# Fitting an antibody Fv to a bacterial sulfate transporter

This site on a sulfate transporter from a Deltaproteobacteria bacterium posed a problem of mixed chemistry. Its mostly helical surface set leucines and other hydrophobic residues among glutamines, glutamates and a lysine. A binder had to cover the greasy patches without stranding polar groups away from water. All structures and binding outcomes here were computed, and none was measured in an assay.

Target: MDIYRDDNNNIVIKGPLTVTEIETTYSRLEGLLEQLANNVVVDLSGVEEIDTTGLQLLLSLKKTAEKSGSFYMKNLSKPVKEAIQLSALEHVLEENIA

Starting Fv: VH: EVQLVESGAEVVKPGASVKMSCKASGYNFTKGFMHWIKQTPGQGLEWIGAILPAKDYTSYTQKFKVKATLTSDKSSSTAYMQLSSLTSEDSAVYFCARAIIREGELRMYWGQGTSVTVSS VL: DIVMTQSPASLTVSLGQRATISCRASKSFFEFLGIIIHWYQQRPGQPPKLLIYLNDDLASGVPARFNGSGSGTDFTLNIHPVEEEDAATYYCQHIFEFPLTFGSGTKLEIK

Predicted structure:
Amino acid sequence: MDIYRDDNNNIVIKGPLTVTEIETTYSRLEGLLEQLANNVVVDLSGVEEIDTTGLQLLLSLKKTAEKSGSFYMKNLSKPVKEAIQLSALEHVLEENIA
Amino acid sequence: EVQLVESGAEVVKPGASVKMSCKASGYNFTKGFMHWIKQTPGQGLEWIGAILPAKDYTSYTQKFKVKATLTSDKSSSTAYMQLSSLTSEDSAVYFCARAIIREGELRMYWGQGTSVTVSS
Amino acid sequence: DIVMTQSPASLTVSLGQRATISCRASKSFFEFLGIIIHWYQQRPGQPPKLLIYLNDDLASGVPARFNGSGSGTDFTLNIHPVEEEDAATYYCQHIFEFPLTFGSGTKLEIK
């Protein structure tokens, strides 16, 4: 699991977004979000596995980011797109796909 | 405008089956889940299941997996629920419901309800 | 399945006072993520109406006297000040994972 900001100030996530990694992922993201002023863009190209806990994390990022700006997800892999579409969260996360 | 129009009330005998419909208009029918909810007097709301028409994917509460069958017809923008082997415990109002994001806000649309009465 | 426990089953509140309705989910893996819920209002003979979505976001057209709060597995709907049109039954529902179970409901009466 690797999380960092790229040269365009996007948050890049590499590795699975599942229950096993979620505490570490959340802790790292919390630190990165404190440094962001307004709009949050998350690059999910490196995420090929996601479970319900990972989807819940994405929703948590949305709610946090939208208090002061905007939230978008980009470069979703096919498994991530399908997980969103088949989840109870599809109707709240779909608007955030860039 | 978004509308969900359900089929009319049913009075049926124990052991029979009933199939009710929910016709949708004003949005893209196939792009999200249609949900079905049972309401009995005094027992509140029970989530039965949902169907995603674009993928023919369904999910059910375990209690309803044998009782209910969800289907859809994309060409008519209509969702269906069939209840089988009816008993008096199936007497209820059945709602279809859909969540849609519009103008950045979540909106919920409900059908008017289909009343099913199982009597001998 | 996640069980939503709602309390009280009924309450009576004086006009202009505060009504407080609680909802608790039976399951949480992580407190920092929590469960995601909606709140609904239902008047007799009508379908439910969305009041609050995603724990604390007000639905369109819902007055600011409705407030959702809570985190983890414990959530509260507050209505302050209570008005006559608030007499209804209120339900919580989690939307975390299928099946999307409802609480048992709270009937609010105004005296």
């Amino acid at each position: 699991m690797d999380i960092y900001r790229d040269d365009n100030n996007n948050i890049v996530i590499k590795g699975p977004l599942t229950v096993t990694e979620i505490e570490t992922t959340y802790s790292r993201l919390e630190g990165l979000l404190e440094q962001l002023a307004n709009n949050v863009v998350v690059d999910l190209s490196g995420v090929e596995e996601i479970d319900t806990t990972g989807l819940q994390l994405l929703l948590s990022l949305k709610k946090t980011a939208e208090k002061s700006g905007s939230f978008y997800m980009k470069n979703l892999s096919k498994p991530v797109k399908e997980a969103i579409q088949l989840s109870a969260l599809e109707h709240v996360l779909e608007e955030n796909i860039a | 405008e978004v509308q969900l129009v359900e089929s009319g009330a049913e009075v049926v005998k124990p052991g029979a089956s009933v199939k009710m419909s929910c016709k949708a208009s004003g949005y893209n029918f196939t792009k999200g889940f249609m949900h079905w909810i049972k309401q009995t007097p005094g027992q509140g709301l029970e989530w039965i299941g949902a169907i995603l028409p674009a993928k023919d994917y369904t999910s059910y509460t375990q209690k309803f997996k044998v009782k209910a069958t969800l289907t859809s017809d994309k060409s008519s923008s209509t969702a269906y629920m069939q209840l089988s082997s009816l008993t008096s415990e199936d007497s209820a109002v059945y709602f279809c419901a859909r969540a849609i994001i519009r103008e950045g806000e979540l909106r919920m649309y409900w059908g008017q309800g289909t009343s099913v009465t199982v009597s001998s | 399945d996640i069980v939503m426990t709602q309390s009280p089953a009924s309450l009576t509140v004086s006009l202009g006072q505060r009504a407080t309705i609680s909802c608790r989910a039976s399951k949480s893996f992580f407190e920092f993520l929590g469960i995601i819920i909606h709140w609904y209002q239902q008047r007799p003979g009508q379908p439910p109406k969305l009041l609050i979505y995603l724990n604390d976001d007000l639905a369109s057209g819902v007055p600011a006297r409705f407030n959702g709060s809570g985190s983890g597995t414990d959530f509260t709907l507050n209505i302050h000040p209570v008005e006559e049109e608030d007499a209804a039954t209120y339900y919580c529902q989690h939307i975390f994972e299928f099946p999307l179970t409802f609480g048992s409901g709270t009937k609010l009466e105004i005296k």

Binder residues carry HC (heavy chain) or LC (light chain), and unprefixed residues belong to the target. Numbering is sequential along each chain. Each step was compared with the baseline, the best design up to then.

## 1. HC L52F, HC Y57I and LC G34E

HC L52 grazed Q85 and L86, HC Y57 rested on L86, and LC G34 made a backbone hydrogen bond to Q56. The replacements were expected to weaken binding and were dropped. The variant could not be placed reliably. A glutamate may have crowded the space left by glycine, but no replacement was isolated.

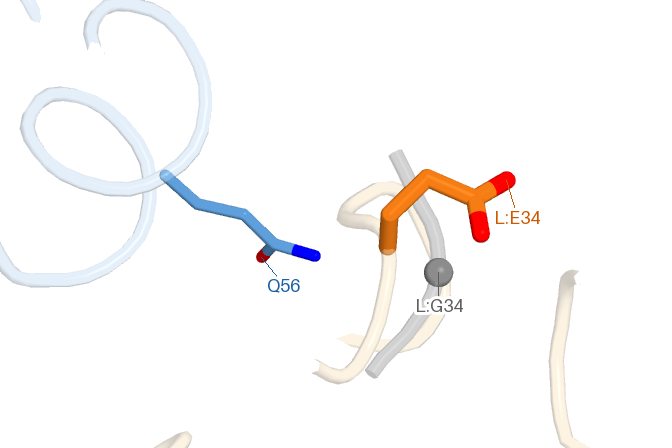
LC G34E near Q56, overlaid on the earlier pose, with the old residue gray, the new one orange and the target blue. Dashes in these pictures mark polar contacts in a single prediction; only those that persist from model to model count as bonds in the text.

## 2. LC L54V

LC L54 lay against L59, K63 and V92, with a backbone hydrogen bond to K63. Predicted binding after the replacement was weaker, so leucine stayed. No dependable pose emerged. Valine, shorter and branched closer to the backbone, perhaps could not reach L59 and V92.

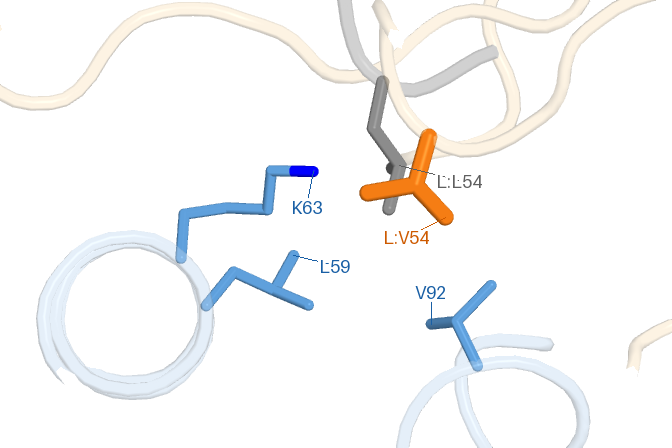
LC L54V with L59, K63 and V92.

## 3. HC L106T, LC F32P and LC D56E

HC L106 contacted H91, LC F32 covered I22, E23 and Y26, and LC D56 formed a salt bridge with K63. The variant showed a computed gain in affinity and became the baseline.

HC T106 only brushed H91, LC E56 only brushed K63, and LC P32 retained Y26. LC F30 and LC L33 both gained Y26, while LC F30 left V19 and T53. Proline may have settled the loop around the tyrosine, though the credit could not be divided among the three.

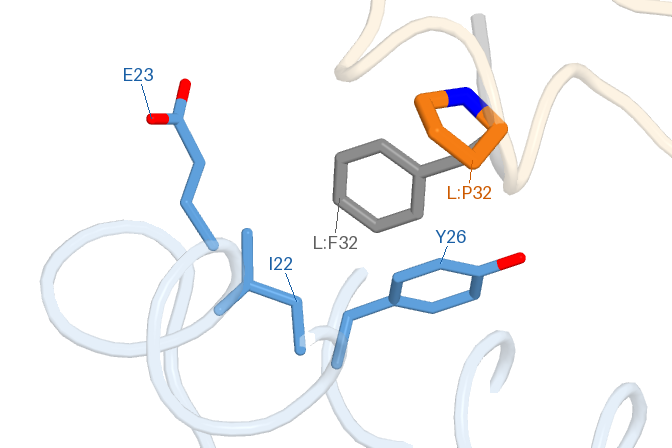
LC F32P with I22, E23 and Y26.

## 4. LC F30S, LC F96A and LC F98M

LC F30 covered I22, E23 and Y26, LC F96 met T52 and Q56, and LC F98 met S87 and A88. Following the replacements, modelled binding was greatly reduced, and they were discarded. The pose was uncertain. Removing three aromatic rings at once probably cost too much buried surface.

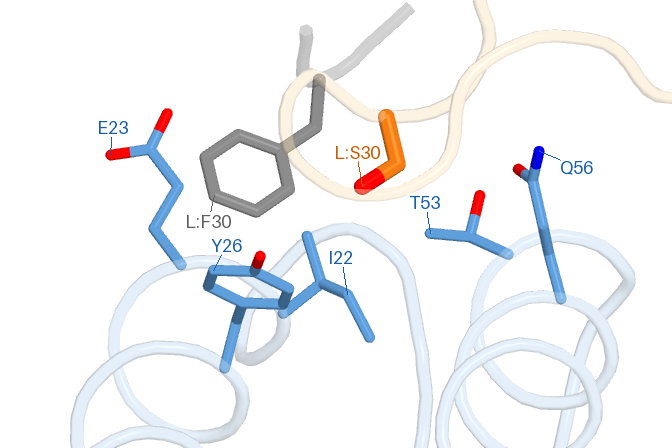
LC F30S overlaid on the earlier pose, near I22, E23 and Y26.

## 5. HC G32N, LC L33S and LC F96Y

HC G32 skimmed E90, LC L33 sat against Y26, Q56 and L57, and LC F96 contacted T52 and Q56. The set amounted to a large predicted downgrade and was not kept. No reliable complex emerged. Trading a hydrophobic leucine for serine was one plausible cause, untested on its own.

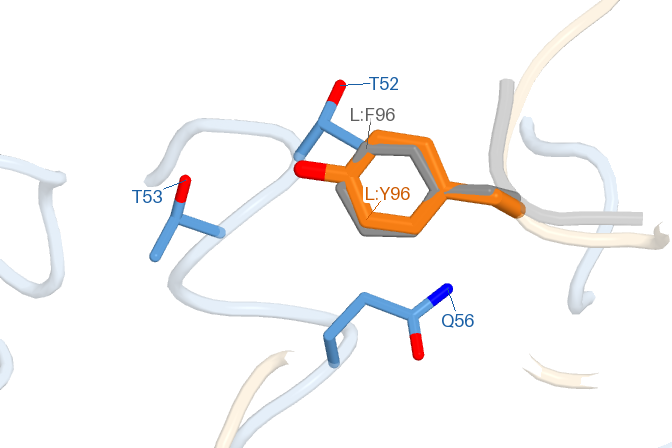
LC F96Y with T52, T53 and Q56.

## 6. LC L33Y

Here only the leucine among Y26, Q56 and L57 was changed. The result was predicted to be a far looser binder than the baseline, which stood. Its placement was unresolved, but tyrosine's broad, rigid ring may not have fitted where leucine did.

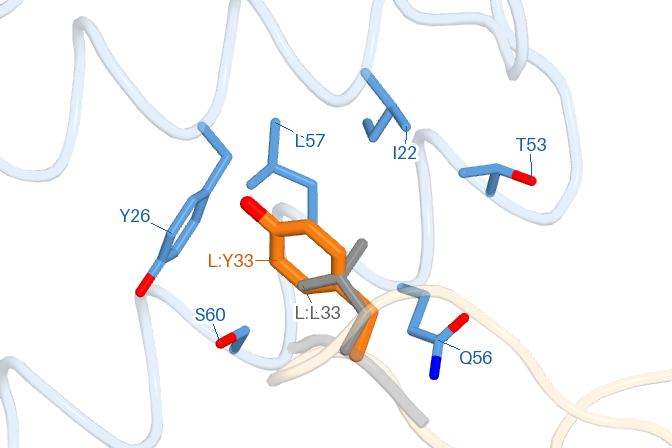
LC L33Y with Y26, Q56, L57 and S60.

## 7. HC F33A

HC F33 leaned on L86 and E90. Cutting it back to alanine was expected to weaken binding severely, so phenylalanine remained. The variant had no trustworthy pose. A methyl group presumably could not replace the ring's cover over L86.

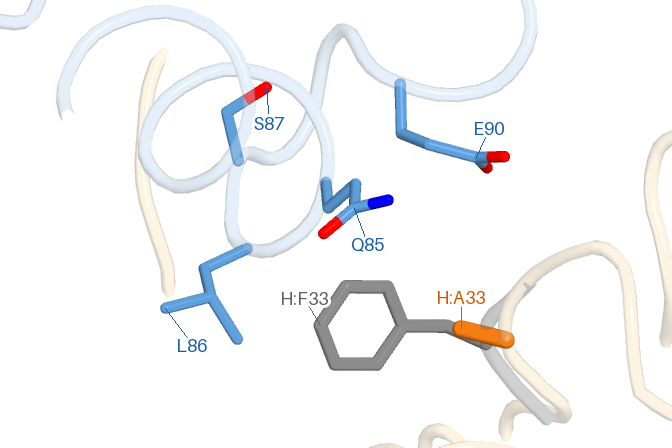
HC F33A with Q85, L86, S87 and E90.

## 8. HC A99L, LC D57E and LC F96R

HC A99 contacted H91, LC D57 grazed K63, and LC F96 lay over T52 and Q56. Computed binding after these replacements was much weaker, and none was kept. New contacts could not be assigned. Crowding at H91 or burial of arginine's charge could each have contributed.

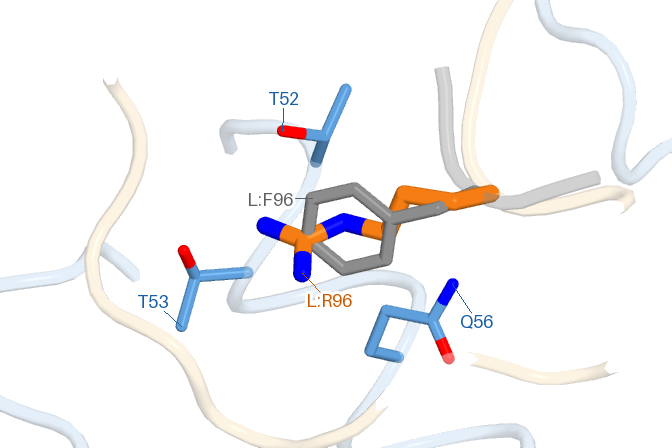
LC F96R with T52, T53 and Q56.

## 9. LC F30A

LC F30 spanned I22, E23 and Y26. The alanine variant showed a large loss in predicted affinity and was set aside. Its pose was unsettled. This single replacement suggested that the ring anchored the loop on that helix, and that its removal could have sufficed for the loss in step 4.

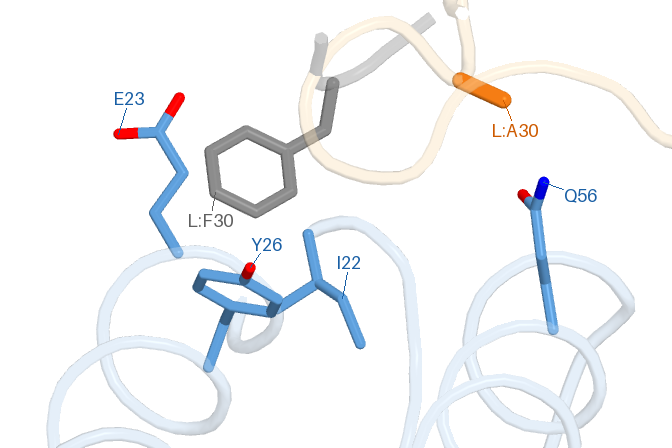
LC F30A overlaid on the earlier pose, near I22, E23 and Y26.

## 10. LC F30P, LC I36L and LC L54M

LC F30 covered I22, E23 and Y26, and LC I36 touched L59. LC L54 met L59 and V92, with a backbone hydrogen bond to K63. Following the replacements, predicted binding was sharply reduced, leaving the baseline unchanged. No firm pose was found. Losing the LC F30 ring again seemed a likely cause, leaving the other two effects unknown.

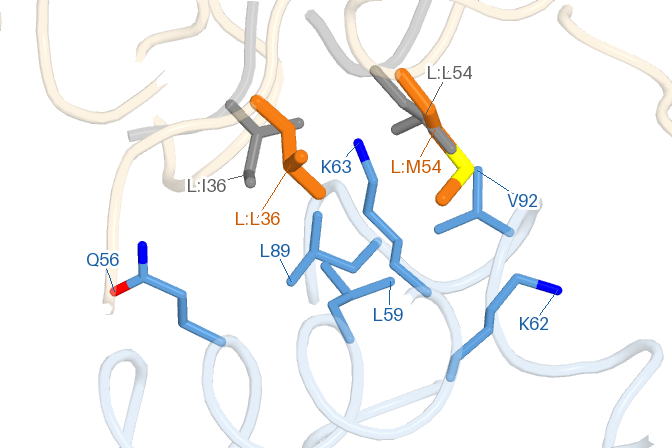
LC L54M and LC I36L with Q56, L59, K63 and V92.

## 11. LC F96Y

LC F96 rested on T52 and Q56. Adding a hydroxyl counted as roughly neutral for predicted binding and was not adopted. Tyrosine kept both contacts, so the ring appeared to be what mattered. This pointed toward the other replacements, or their combination, in step 5.

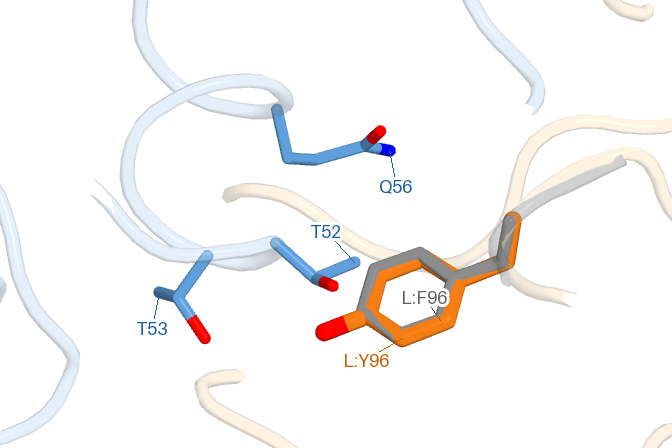
LC F96Y with T52, T53 and Q56.

## 12. LC L33H

Histidine was evaluated in place of the leucine against Y26, Q56 and L57. It gave a much looser binder in the model, and leucine was retained. The binding geometry was uncertain. A polar, flat ring probably suited this largely hydrophobic spot poorly.

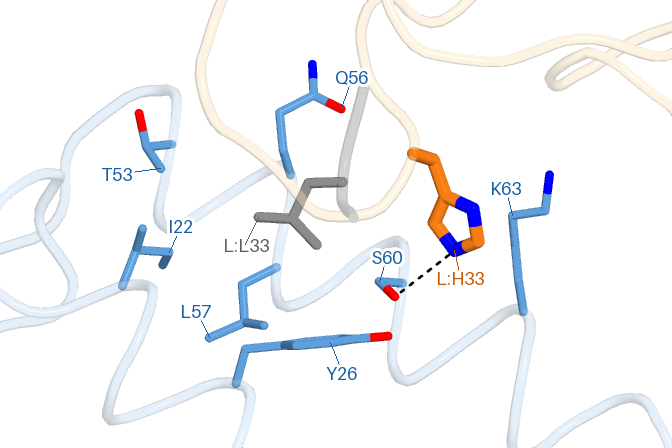
LC L33H with I22, Y26, Q56 and L57.

## 13. LC L33F

Phenylalanine replaced the same leucine beside Y26, Q56 and L57. It was expected to weaken binding greatly and was dropped. Yet it kept those partners and added I22, S60 and a backbone hydrogen bond to Q56, so the contacts did not explain the loss. Together with tyrosine and histidine, it suggested that leucine's shape mattered beyond its hydrophobicity.

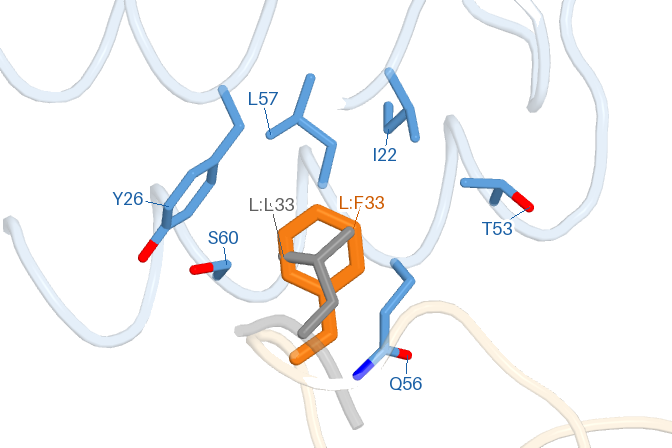
LC L33F with I22, Y26, Q56, L57 and S60.

## 14. LC I36T

LC I36 sat against L59. Predicted binding after the replacement was stronger, and the variant became the baseline. Threonine kept the L59 contact and added a hydrogen bond to Q56. It likely served both neighbours, offering a methyl group to the leucine and a hydroxyl to the glutamine.

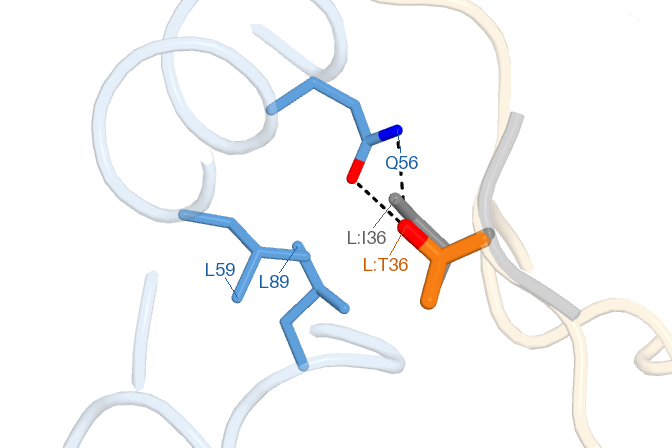
LC I36T with Q56, L59 and L89.

## 15. HC T106N, LC L54D and LC N55W

HC T106 skimmed H91 and V92, and LC N55 skimmed K63. LC L54 contacted V92 and made a backbone hydrogen bond to K63. The variant showed a computed loss in affinity and was not carried forward.

HC N106 had no lasting contact, LC D54 kept the hydrogen bond but lost V92, and LC W55 reached L59 and K63. Elsewhere, LC D57 gained a salt bridge to K63 and LC F29 met V19, while HC K55 lost Q85, HC I101 lost E95 and LC E97 lost its hydrogen bond to T52. As in step 2, giving up LC L54 may have been costly, although it was not isolated here.

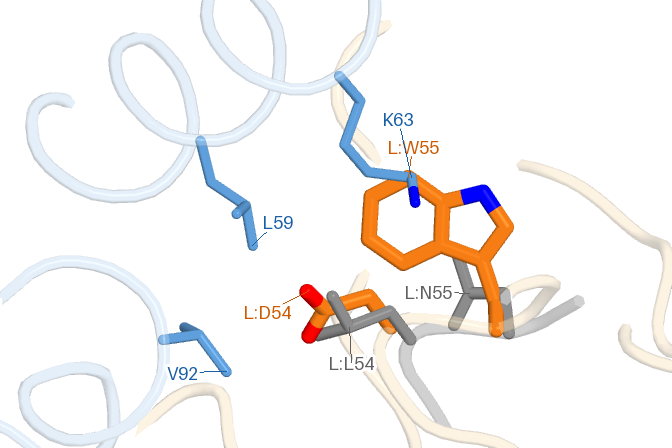
LC L54D and LC N55W with L59, K63 and V92.

## 16. HC F33Y

HC F33 lay on L86 and E90. Following the replacement, modelled binding was essentially unaltered, and the baseline stood. Tyrosine kept both contacts and hydrogen-bonded to the L86 backbone. That gain was perhaps offset as HC L52 lost Q85 and LC E97 lost its hydrogen bond to T52.

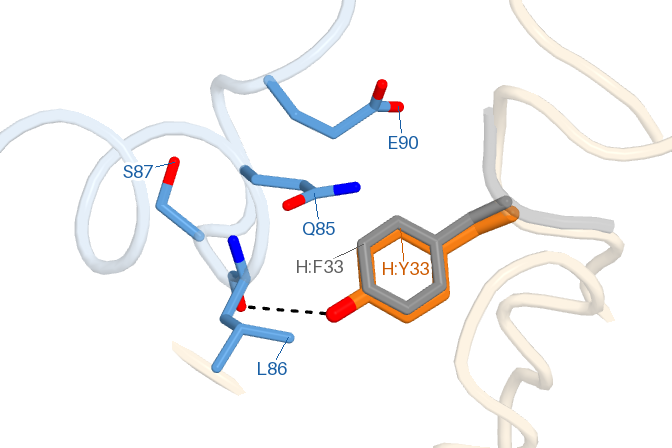
HC F33Y with Q85, L86, S87 and E90.

## 17. HC R98K

HC R98 had no persistent contact with the target. Its replacement was a predicted upgrade to binding and entered the baseline. Lysine also stayed out of contact, and the hydrogen bond from LC E97 to T52 was lost, so the contacts offered no explanation. An indirect effect on the shape of CDR-H3 was possible.

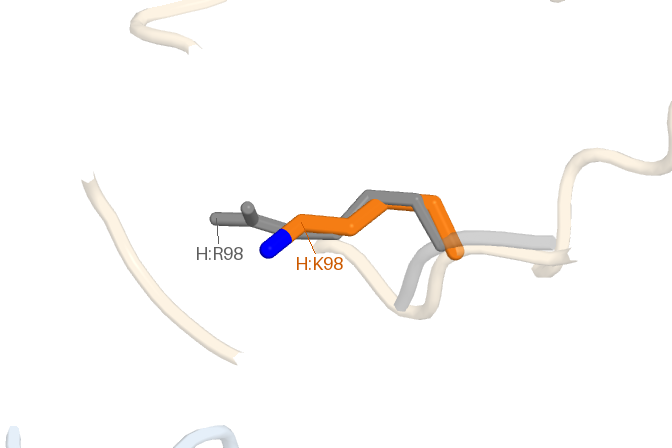
HC R98K, with no target residue near enough to draw.

## 18. LC E97V

LC E97 only lightly touched T52 and A88. The valine variant was predicted to bind far more loosely than the baseline and was discarded. Valine brushed only A88, while LC F29 gained T52. These small shifts hardly explained so large a loss, though valine may have disturbed the loop carrying LC F96 and LC F98.

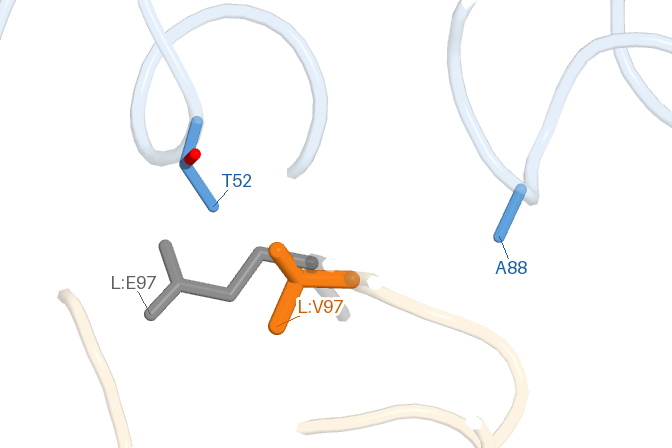
LC E97V with T52 and A88.

## The final design

The best design came from step 17 and carried HC R98K, HC L106T, LC F32P, LC I36T and LC D56E. It was predicted to bind far better than the start, with a confidently modelled interface.

Final Fv: VH: EVQLVESGAEVVKPGASVKMSCKASGYNFTKGFMHWIKQTPGQGLEWIGAILPAKDYTSYTQKFKVKATLTSDKSSSTAYMQLSSLTSEDSAVYFCAKAIIREGETRMYWGQGTSVTVSS VL: DIVMTQSPASLTVSLGQRATISCRASKSFFEPLGITIHWYQQRPGQPPKLLIYLNEDLASGVPARFNGSGSGTDFTLNIHPVEEEDAATYYCQHIFEFPLTFGSGTKLEIK

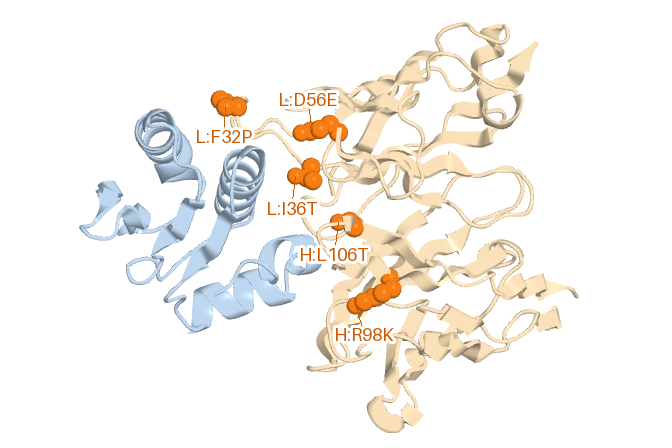
The final complex, with the target pale blue, the binder pale orange and side chains that differ from the start as orange spheres.

## What this target wanted

The predictions favored a phenylalanine at LC 30 over I22, E23 and Y26, with leucines at LC 33 beside Y26 and L57 and at LC 54 beside L59 and V92. Either phenylalanine or tyrosine served at HC 33 against L86 and at LC 96 against T52 and Q56. Where L59 adjoined Q56, threonine at LC 36 was preferred to isoleucine.

LC P32 on Y26 and LC E56, salt-bridged to K63 in the final model, were supported only as a group with HC T106. Lysine at HC 98 and glutamate at LC 97 were favored despite little or no direct contact.

The predictions argued against removing the rings at LC 30 or HC 33, putting a ring at LC 33, shortening LC 54, or placing valine at LC 97. They favored hydrophobic side chains of matching shape, with a polar partner for Q56, over simply adding contacts.